# Side-chain chemistry at an antibody interface with a phage tail assembly chaperone-like domain

A helical surface that mixes charged and hydrophobic side chains poses a double problem: a binder must cover the nonpolar groups while compensating the polar ones for the water they lose. Such a site, on a phage tail assembly chaperone-like domain-containing protein from Gammaproteobacteria, was the target for a series of antibody Fv variants. Binding was never measured, and all structures and outcomes came from computational prediction.

Target sequence: MTVYQTEEMIVQSKWGDVRYARAILLKQADEMVNIANDKGEDSALFRQYRQSLRDIPQTYDNPDDIIWPAKPTL

Starting Fv: VH: EVQLVESGGGLVQPGGSLRLSCAASGFNVSYYTMSWVRQAPGKGLEWVASIRTYKGTTDYADSVKGRFTISADTSKNTAYLQMNSLRAEDTAVYYCARLDEKYWAFDLWGQGTLVTVSS VL: DIQMTQSPSSLSASVGDRVTITCRASQDILDELAWYQQKPGKAPKLLIYSASSLASGVPSRFSGSGSGTDFTLTISSLQPEDFATYYCQQNDSLPWTFGQGTKVEIK

Modelled complex:
Amino acid sequence: MTVYQTEEMIVQSKWGDVRYARAILLKQADEMVNIANDKGEDSALFRQYRQSLRDIPQTYDNPDDIIWPAKPTL
Amino acid sequence: EVQLVESGGGLVQPGGSLRLSCAASGFNVSYYTMSWVRQAPGKGLEWVASIRTYKGTTDYADSVKGRFTISADTSKNTAYLQMNSLRAEDTAVYYCARLDEKYWAFDLWGQGTLVTVSS
Amino acid sequence: DIQMTQSPSSLSASVGDRVTITCRASQDILDELAWYQQKPGKAPKLLIYSASSLASGVPSRFSGSGSGTDFTLTISSLQPEDFATYYCQQNDSLPWTFGQGTKVEIK
Repeated sequence: MTVYQTEEMIVQSKWGDVRYARAILLKQADEMVNIANDKGEDSALFRQYRQSLRDIPQTYDNPDDIIWPAKPTL
Repeated sequence: EVQLVESGGGLVQPGGSLRLSCAASGFNVSYYTMSWVRQAPGKGLEWVASIRTYKGTTDYADSVKGRFTISADTSKNTAYLQMNSLRAEDTAVYYCARLDEKYWAFDLWGQGTLVTVSS
Repeated sequence: DIQMTQSPSSLSASVGDRVTITCRASQDILDELAWYQQKPGKAPKLLIYSASSLASGVPSRFSGSGSGTDFTLTISSLQPEDFATYYCQQNDSLPWTFGQGTKVEIK
């Protein structure tokens, strides 16, 4: 059986890991926005964090170059 | 040439079981999420199950959870769908599809295999 | 779960017509949307990813637009091979969900 392995396929599995990590962080970001709103506090930092996470696939070509946004504190 | 070929569909009675196979060529399944998407006759597309072969993790649609099991054998470059406790509403063409991991869109599809669940 | 609603469910058109199909998500999905074409008896084929990016080998008469909740697939000049059913799919979160489809028929 011929193995069809290239650098492109390795990058695919790394993007898979990125997508699942991002999904977890997006869920947490939604919770942070909800908590801030429930306390009557400004949720802008948490919305900016969420937007930075959502933009990762559009911002980076190489998953090794990703700089994950810092999680803001309440 | 990059392709997916499904097999194992057929006629089965309610409560029965079938195992579907998806043989891949031209790429290595071990770097991709492999998925099953089904289409009931005259109906739209429904995602069924996925396996992240590079992690071994699985996800299922609620409608099949507990009844279907997705797996992969990387030495055979093949994904499988074990379908148990089949119901009439599981009647569909079952497509195997490869996920583009960056964009989470299905960029490669097999021809499909028909599963008919009927008494 | 994110619900995807397409409209119209079907339309009749002539070769050369401009065709517009819409897709609405039940919540903001940014640009996380794909479009597929399916001909009778055939597997779906990816046309558009990320709302507006053409997949490899897709003719330039196909275009996608939109962000947030409202998305459009446009065929600028319908060709005989474009008579098919078109599906949108959100790829923002699991479970991945598809629109009900839009059938484009010969007038």

Numbering is sequential along each chain. Antibody residues are labelled heavy or light, and unlabelled residues belong to the target. Each variant was built on, and compared with, the best design so far, termed the incumbent.

## 1. Light L30→W

Light L30, in CDR-L1, lay against R54. Its replacement by tryptophan was predicted to boost binding, and the variant became the incumbent. The indole contacted both R50 and R54, plausibly because a broad aromatic face suits arginine's flat, charged group. Light E32 also gained a salt bridge to R54, although hydrogen bonds from heavy D59 to Y20 and from the light D28 backbone to R54 disappeared.

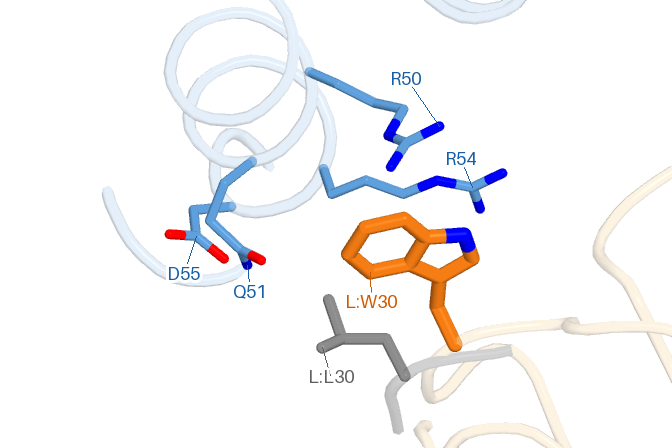
Light L30→W near R50 and R54, with the old side chain gray, the new one orange and target residues blue. The close-ups each come from a single predicted structure, whose polar contacts are dashed; only those that persist from model to model count as bonds in the text.

## 2. Heavy D100→E

Heavy D100, in CDR-H3, only grazed Q12. Lengthening it to glutamate left predicted binding essentially unchanged, and the incumbent stood. The longer side chain formed a hydrogen bond with Q12, perhaps worth little more than the bonds to water it replaced.

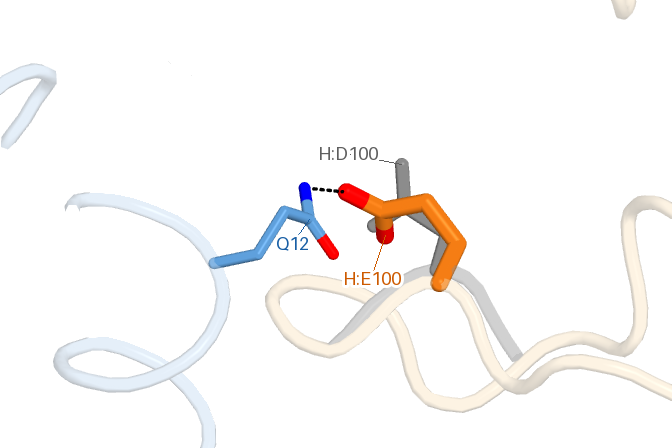
Heavy D100→E beside Q12.

## 3. Heavy T33→E + D100→E + E101→A + K102→H

Heavy T33 had no stable partner, heavy D100 grazed Q12, and heavy E101 lay against Q12, W15 and G16. Heavy K102 contacted W15, R19, P57 and Y60 and formed a salt bridge with D61. The combination outperformed the incumbent in silico, and all four substitutions were kept.

Heavy E33 and heavy R52 now hydrogen-bonded to Y20, and heavy E100 to Q12. Heavy A101 touched W15 and made backbone hydrogen bonds to Q12 and R19. Heavy H102 gave up the salt bridge but fitted against W15, P57 and D61, still bonding to the backbone of P57 and Y60. A ring may suit that niche better than a flexible amine, though no single substitution could be credited.

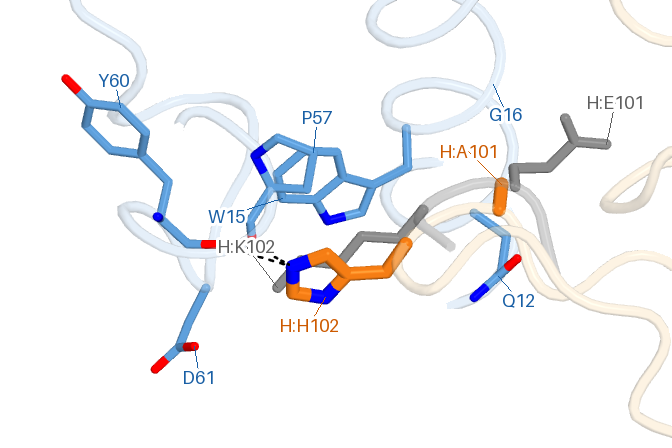
Heavy E101→A + K102→H with Q12, W15, P57, Y60 and D61.

## 4. Heavy E33→W + heavy H102→K + light W30→L

Heavy E33 bonded to Y20, heavy H102 sat among W15, P57 and D61, and light W30 covered R50 and R54. This variant underperformed severely in silico and was discarded. The Fv shifted: heavy W33 found no stable partner, light L30 moved to A23, and heavy R52 and heavy K55 lost their links to Y20 and D17, respectively. Heavy K102 regained the D61 salt bridge, which apparently could not offset the disruption to both chains.

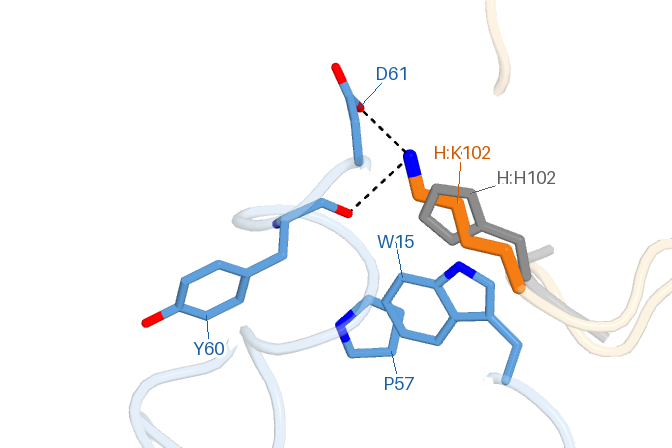
Heavy H102→K with W15, P57, Y60 and D61.

## 5. Heavy N28→Y + light S93→E + light W96→Y

Neither heavy N28 nor light S93 consistently contacted the target, and light W96 merely brushed Y20. Together the substitutions were predicted to boost binding, and all were carried forward.

Heavy Y28 lay against Y4, T6 and M9 and hydrogen-bonded to the Y4 backbone. Its neighbours followed, with heavy G26 reaching Y4, heavy F27 reaching M9 and heavy Y31 reaching T6, while heavy A101 lost its bond to R19. Neither light-chain substitution added a contact, so wider coverage of the target's N-terminal segment was the likeliest explanation, although it was not tested separately.

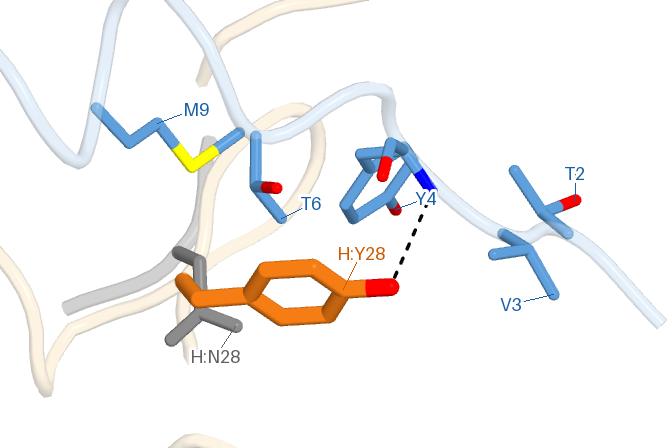
Heavy N28→Y with Y4, T6 and M9.

## 6. Heavy Y32→W

Heavy Y32 rested on M9 and Q12. Tryptophan here was predicted to diminish binding and was rejected. It retained only Q12, while heavy Y28 lost its bond to Y4, and both heavy Y28 and heavy Y31 left T6. The larger ring probably unsettled the fit of CDR-H1.

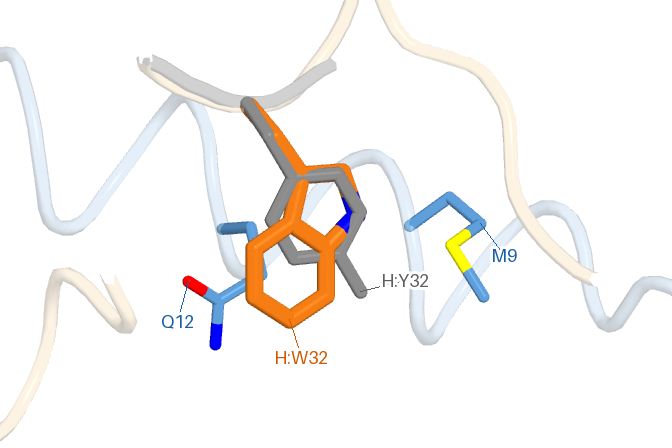
Heavy Y32→W beside M9 and Q12.

## 7. Heavy R52→Y + heavy A101→E + heavy H102→K + light W30→L

Heavy R52 bonded to Y20, heavy A101 and heavy H102 both touched W15, and light W30 lay on R50 and R54. In silico, the variant underperformed by a wide margin, leaving the incumbent in place. The Fv adopted a different orientation, with heavy Y52 disengaged and light L30 against A23 and K27. Heavy E101 and heavy K102 recovered most of their earlier contacts, suggesting that the damage arose mainly outside CDR-H3.

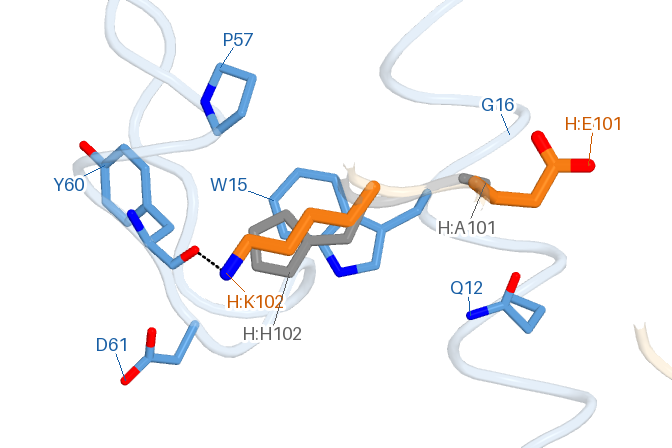
Heavy A101→E + H102→K with Q12, W15, G16, P57 and D61.

## 8. Heavy G26→D + heavy Y31→W + light D31→N

The backbone of heavy G26 bonded to Y4, heavy Y31 spanned T6, M9 and I10, and light D31 hydrogen-bonded to Q58. The substitutions were predicted to diminish binding and were dropped. Heavy D26 lost Y4, heavy W31 settled on E8 and M9, and light N31 scarcely reached Q58. Heavy F27 and heavy Y28 also left M9, again pointing to disturbed CDR-H1 packing.

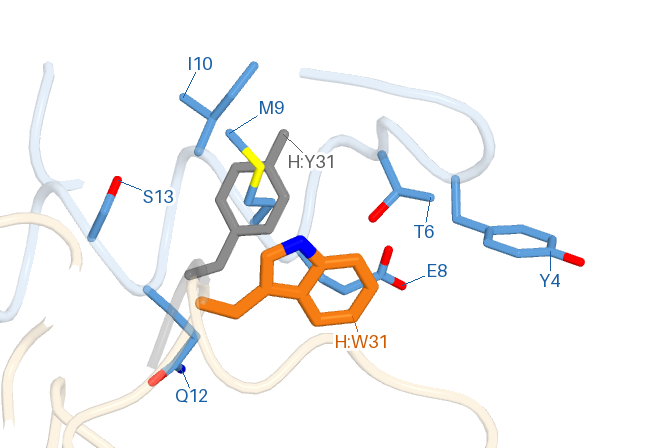
Heavy Y31→W with T6, E8, M9 and I10.

## 9. Light S52→T

Light S52, in CDR-L2, had no persistent target contact. Threonine made no appreciable difference to predicted binding and was not adopted. It too lacked a partner, so its extra methyl group presumably had nothing to act on.

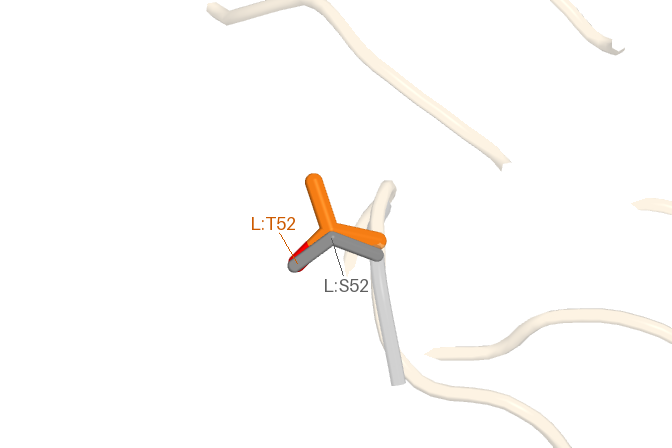
Light S52→T, with no target residue near enough to be drawn.

## 10. Light D92→S

Light D92, in CDR-L3, formed a salt bridge with R54. Serine was predicted to diminish binding sharply, and the aspartate stayed. Light S92 made no lasting contact and the Fv shifted, carrying light W30 toward L26 and D30 and loosening CDR-H1 from T6, M9 and I10. Such distant effects suggested that this charge pair helped to position the whole antibody.

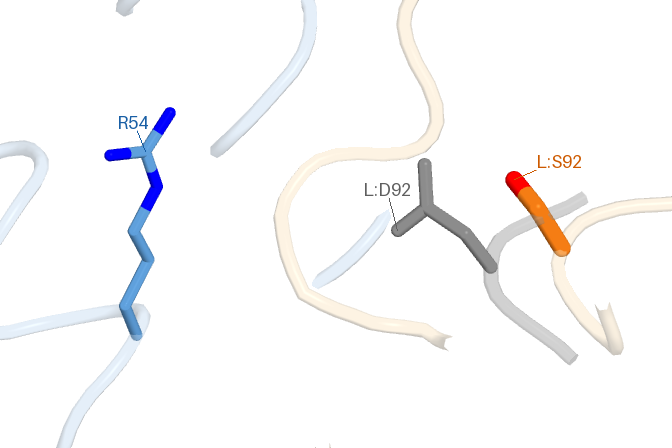
Light D92→S with R54.

## 11. Light W30→L

Light W30, which covered R50 and R54, was now returned to leucine on its own. The variant greatly underperformed in silico and was discarded. Leucine again moved to A23 and K27, and the displaced heavy chain lost hydrogen bonds to Y4. The indole therefore appeared to be another anchor, and its removal could have explained much of the decline in variants 4 and 7.

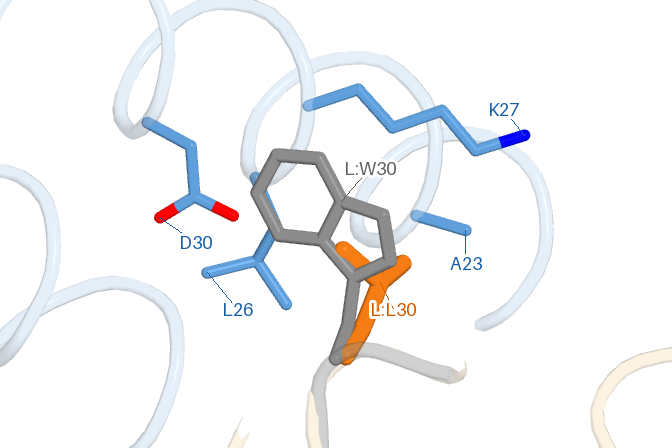
Light W30→L near A23, L26, K27 and D30, with the previous binder superimposed on the new pose.

## 12. Heavy G26→N + F27→Y + K55→R + L99→G

Heavy G26 bonded to Y4, heavy F27 touched M9, heavy K55 paired with D17 while resting on Y20, and heavy L99 grazed Q12. The set underperformed in silico and was not kept. Heavy R55 preserved the lysine's contacts and heavy G99 remained marginal, but heavy N26 only brushed M1 and heavy Y27 nearly left M9. Hydrogen bonds from heavy Y28 to Y4 and heavy E33 to Y20 also vanished, making a loosened CDR-H1 a plausible cause.

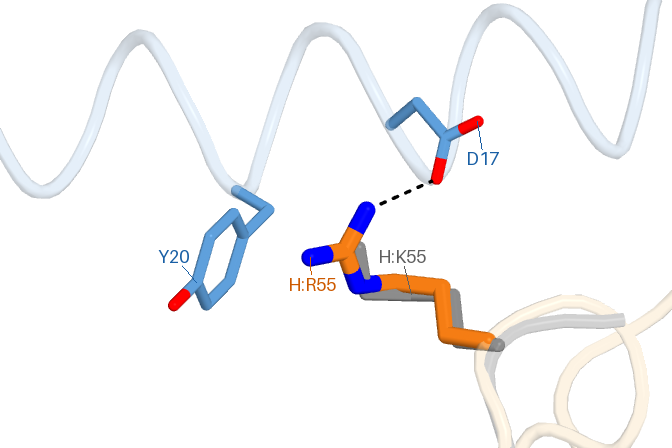
Heavy K55→R with D17 and Y20.

## 13. Heavy F27→A

Heavy F27 lay against M9. Truncation to alanine was roughly neutral in silico, so the incumbent remained. Heavy A27 still touched M9, implying that this contact did not require an aromatic ring.

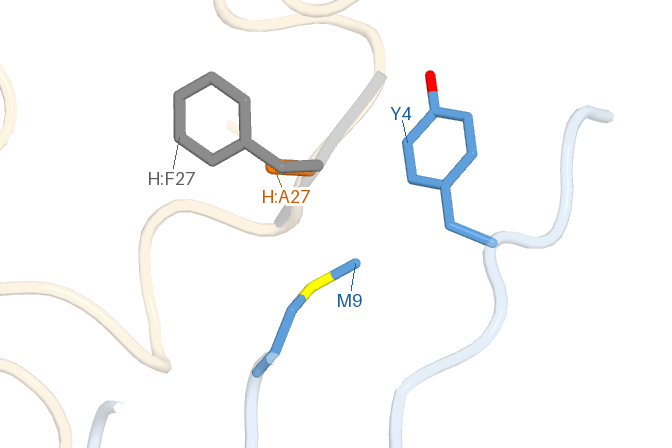
Heavy F27→A near Y4 and M9.

## 14. Heavy A101→N + heavy H102→K + light W30→Y

Heavy A101 contacted Q12 and W15, heavy H102 adjoined W15, P57 and D61, and light W30 covered R50 and R54. The variant was predicted to diminish binding and was set aside. Heavy N101 added a bond to the Q12 backbone, heavy K102 paired with D61, and light Y30 kept R54 while hydrogen-bonding to Q51 and D55. These polar gains may not have repaid the packing lost at P57 and R50, but the individual effects were unresolved.

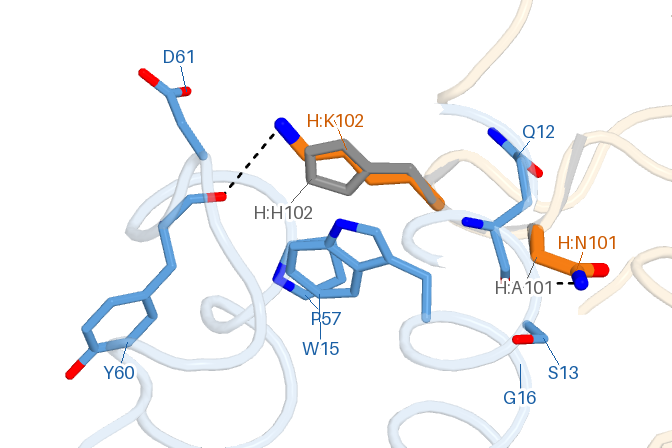
Heavy A101→N + H102→K with Q12, W15, G16, P57 and D61.

## 15. Heavy G26→A + heavy Y32→L + light D31→T

Heavy G26 bonded to Y4, heavy Y32 rested on M9 and Q12, and light D31 bonded to Q58. The variant approximately matched the incumbent in silico and did not replace it. Heavy A26 touched V3, and heavy L32 reached Y4 as well as M9 and Q12. Meanwhile light T31 lost Q58 and heavy Y28 left Y4 and T6, so gains and losses may have cancelled.

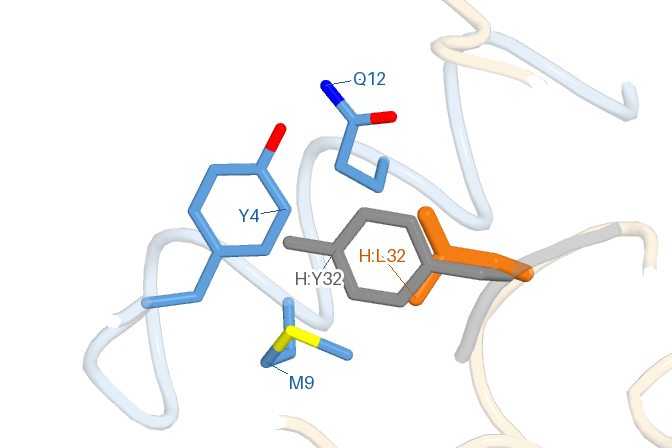
Heavy Y32→L with Y4, M9 and Q12.

## The resulting design and the demands of the site

Variant 5, which inherited the substitutions of variants 1 and 3, was the best overall. It far outperformed the starting Fv in silico, and its interface was predicted with confidence.

Its sequence: VH: EVQLVESGGGLVQPGGSLRLSCAASGFYVSYYEMSWVRQAPGKGLEWVASIRTYKGTTDYADSVKGRFTISADTSKNTAYLQMNSLRAEDTAVYYCARLEAHYWAFDLWGQGTLVTVSS VL: DIQMTQSPSSLSASVGDRVTITCRASQDIWDELAWYQQKPGKAPKLLIYSASSLASGVPSRFSGSGSGTDFTLTISSLQPEDFATYYCQQNDELPYTFGQGTKVEIK

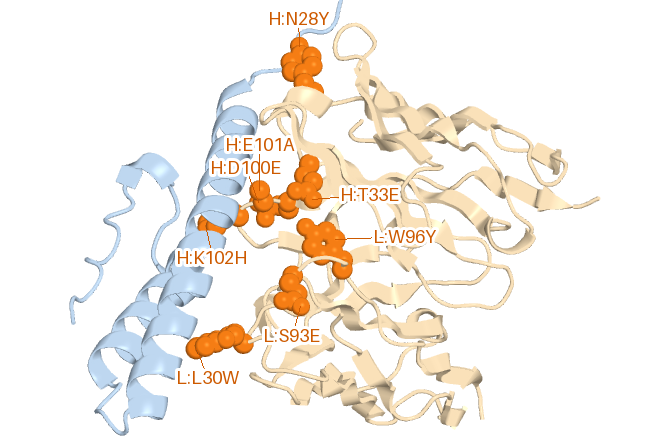
The whole final complex, with the target pale blue, the binder pale orange and side chains differing from the start as orange spheres.

The predictions most clearly favored two features, each tested alone: tryptophan at light 30 over R50 and R54, and aspartate at light 92 paired with R54. Light E32 complemented this basic patch through salt bridges to R19, R22 and R54.

Support for the heavy chain's preferences came mostly from combined substitutions and modelled contacts. Tyrosines at heavy 28, 31 and 32 covered the surface around M9. Glutamate, alanine and histidine at heavy 100 to 102 fitted Q12, W15 and the P57 niche. Heavy E33 and heavy R52 supplied hydrogen bonds to Y20, heavy W104 covered R19 and Y20, and a positive charge at heavy 55 met D17.

The models tolerated alanine at heavy 27 and threonine at light 52, and extra hydrogen bonds did not reliably help. They disfavored leucine at light 30, serine at light 92, tryptophan at heavy 32, and combinations that drew CDR-H1 away from Y4 and M9 without compensating contacts.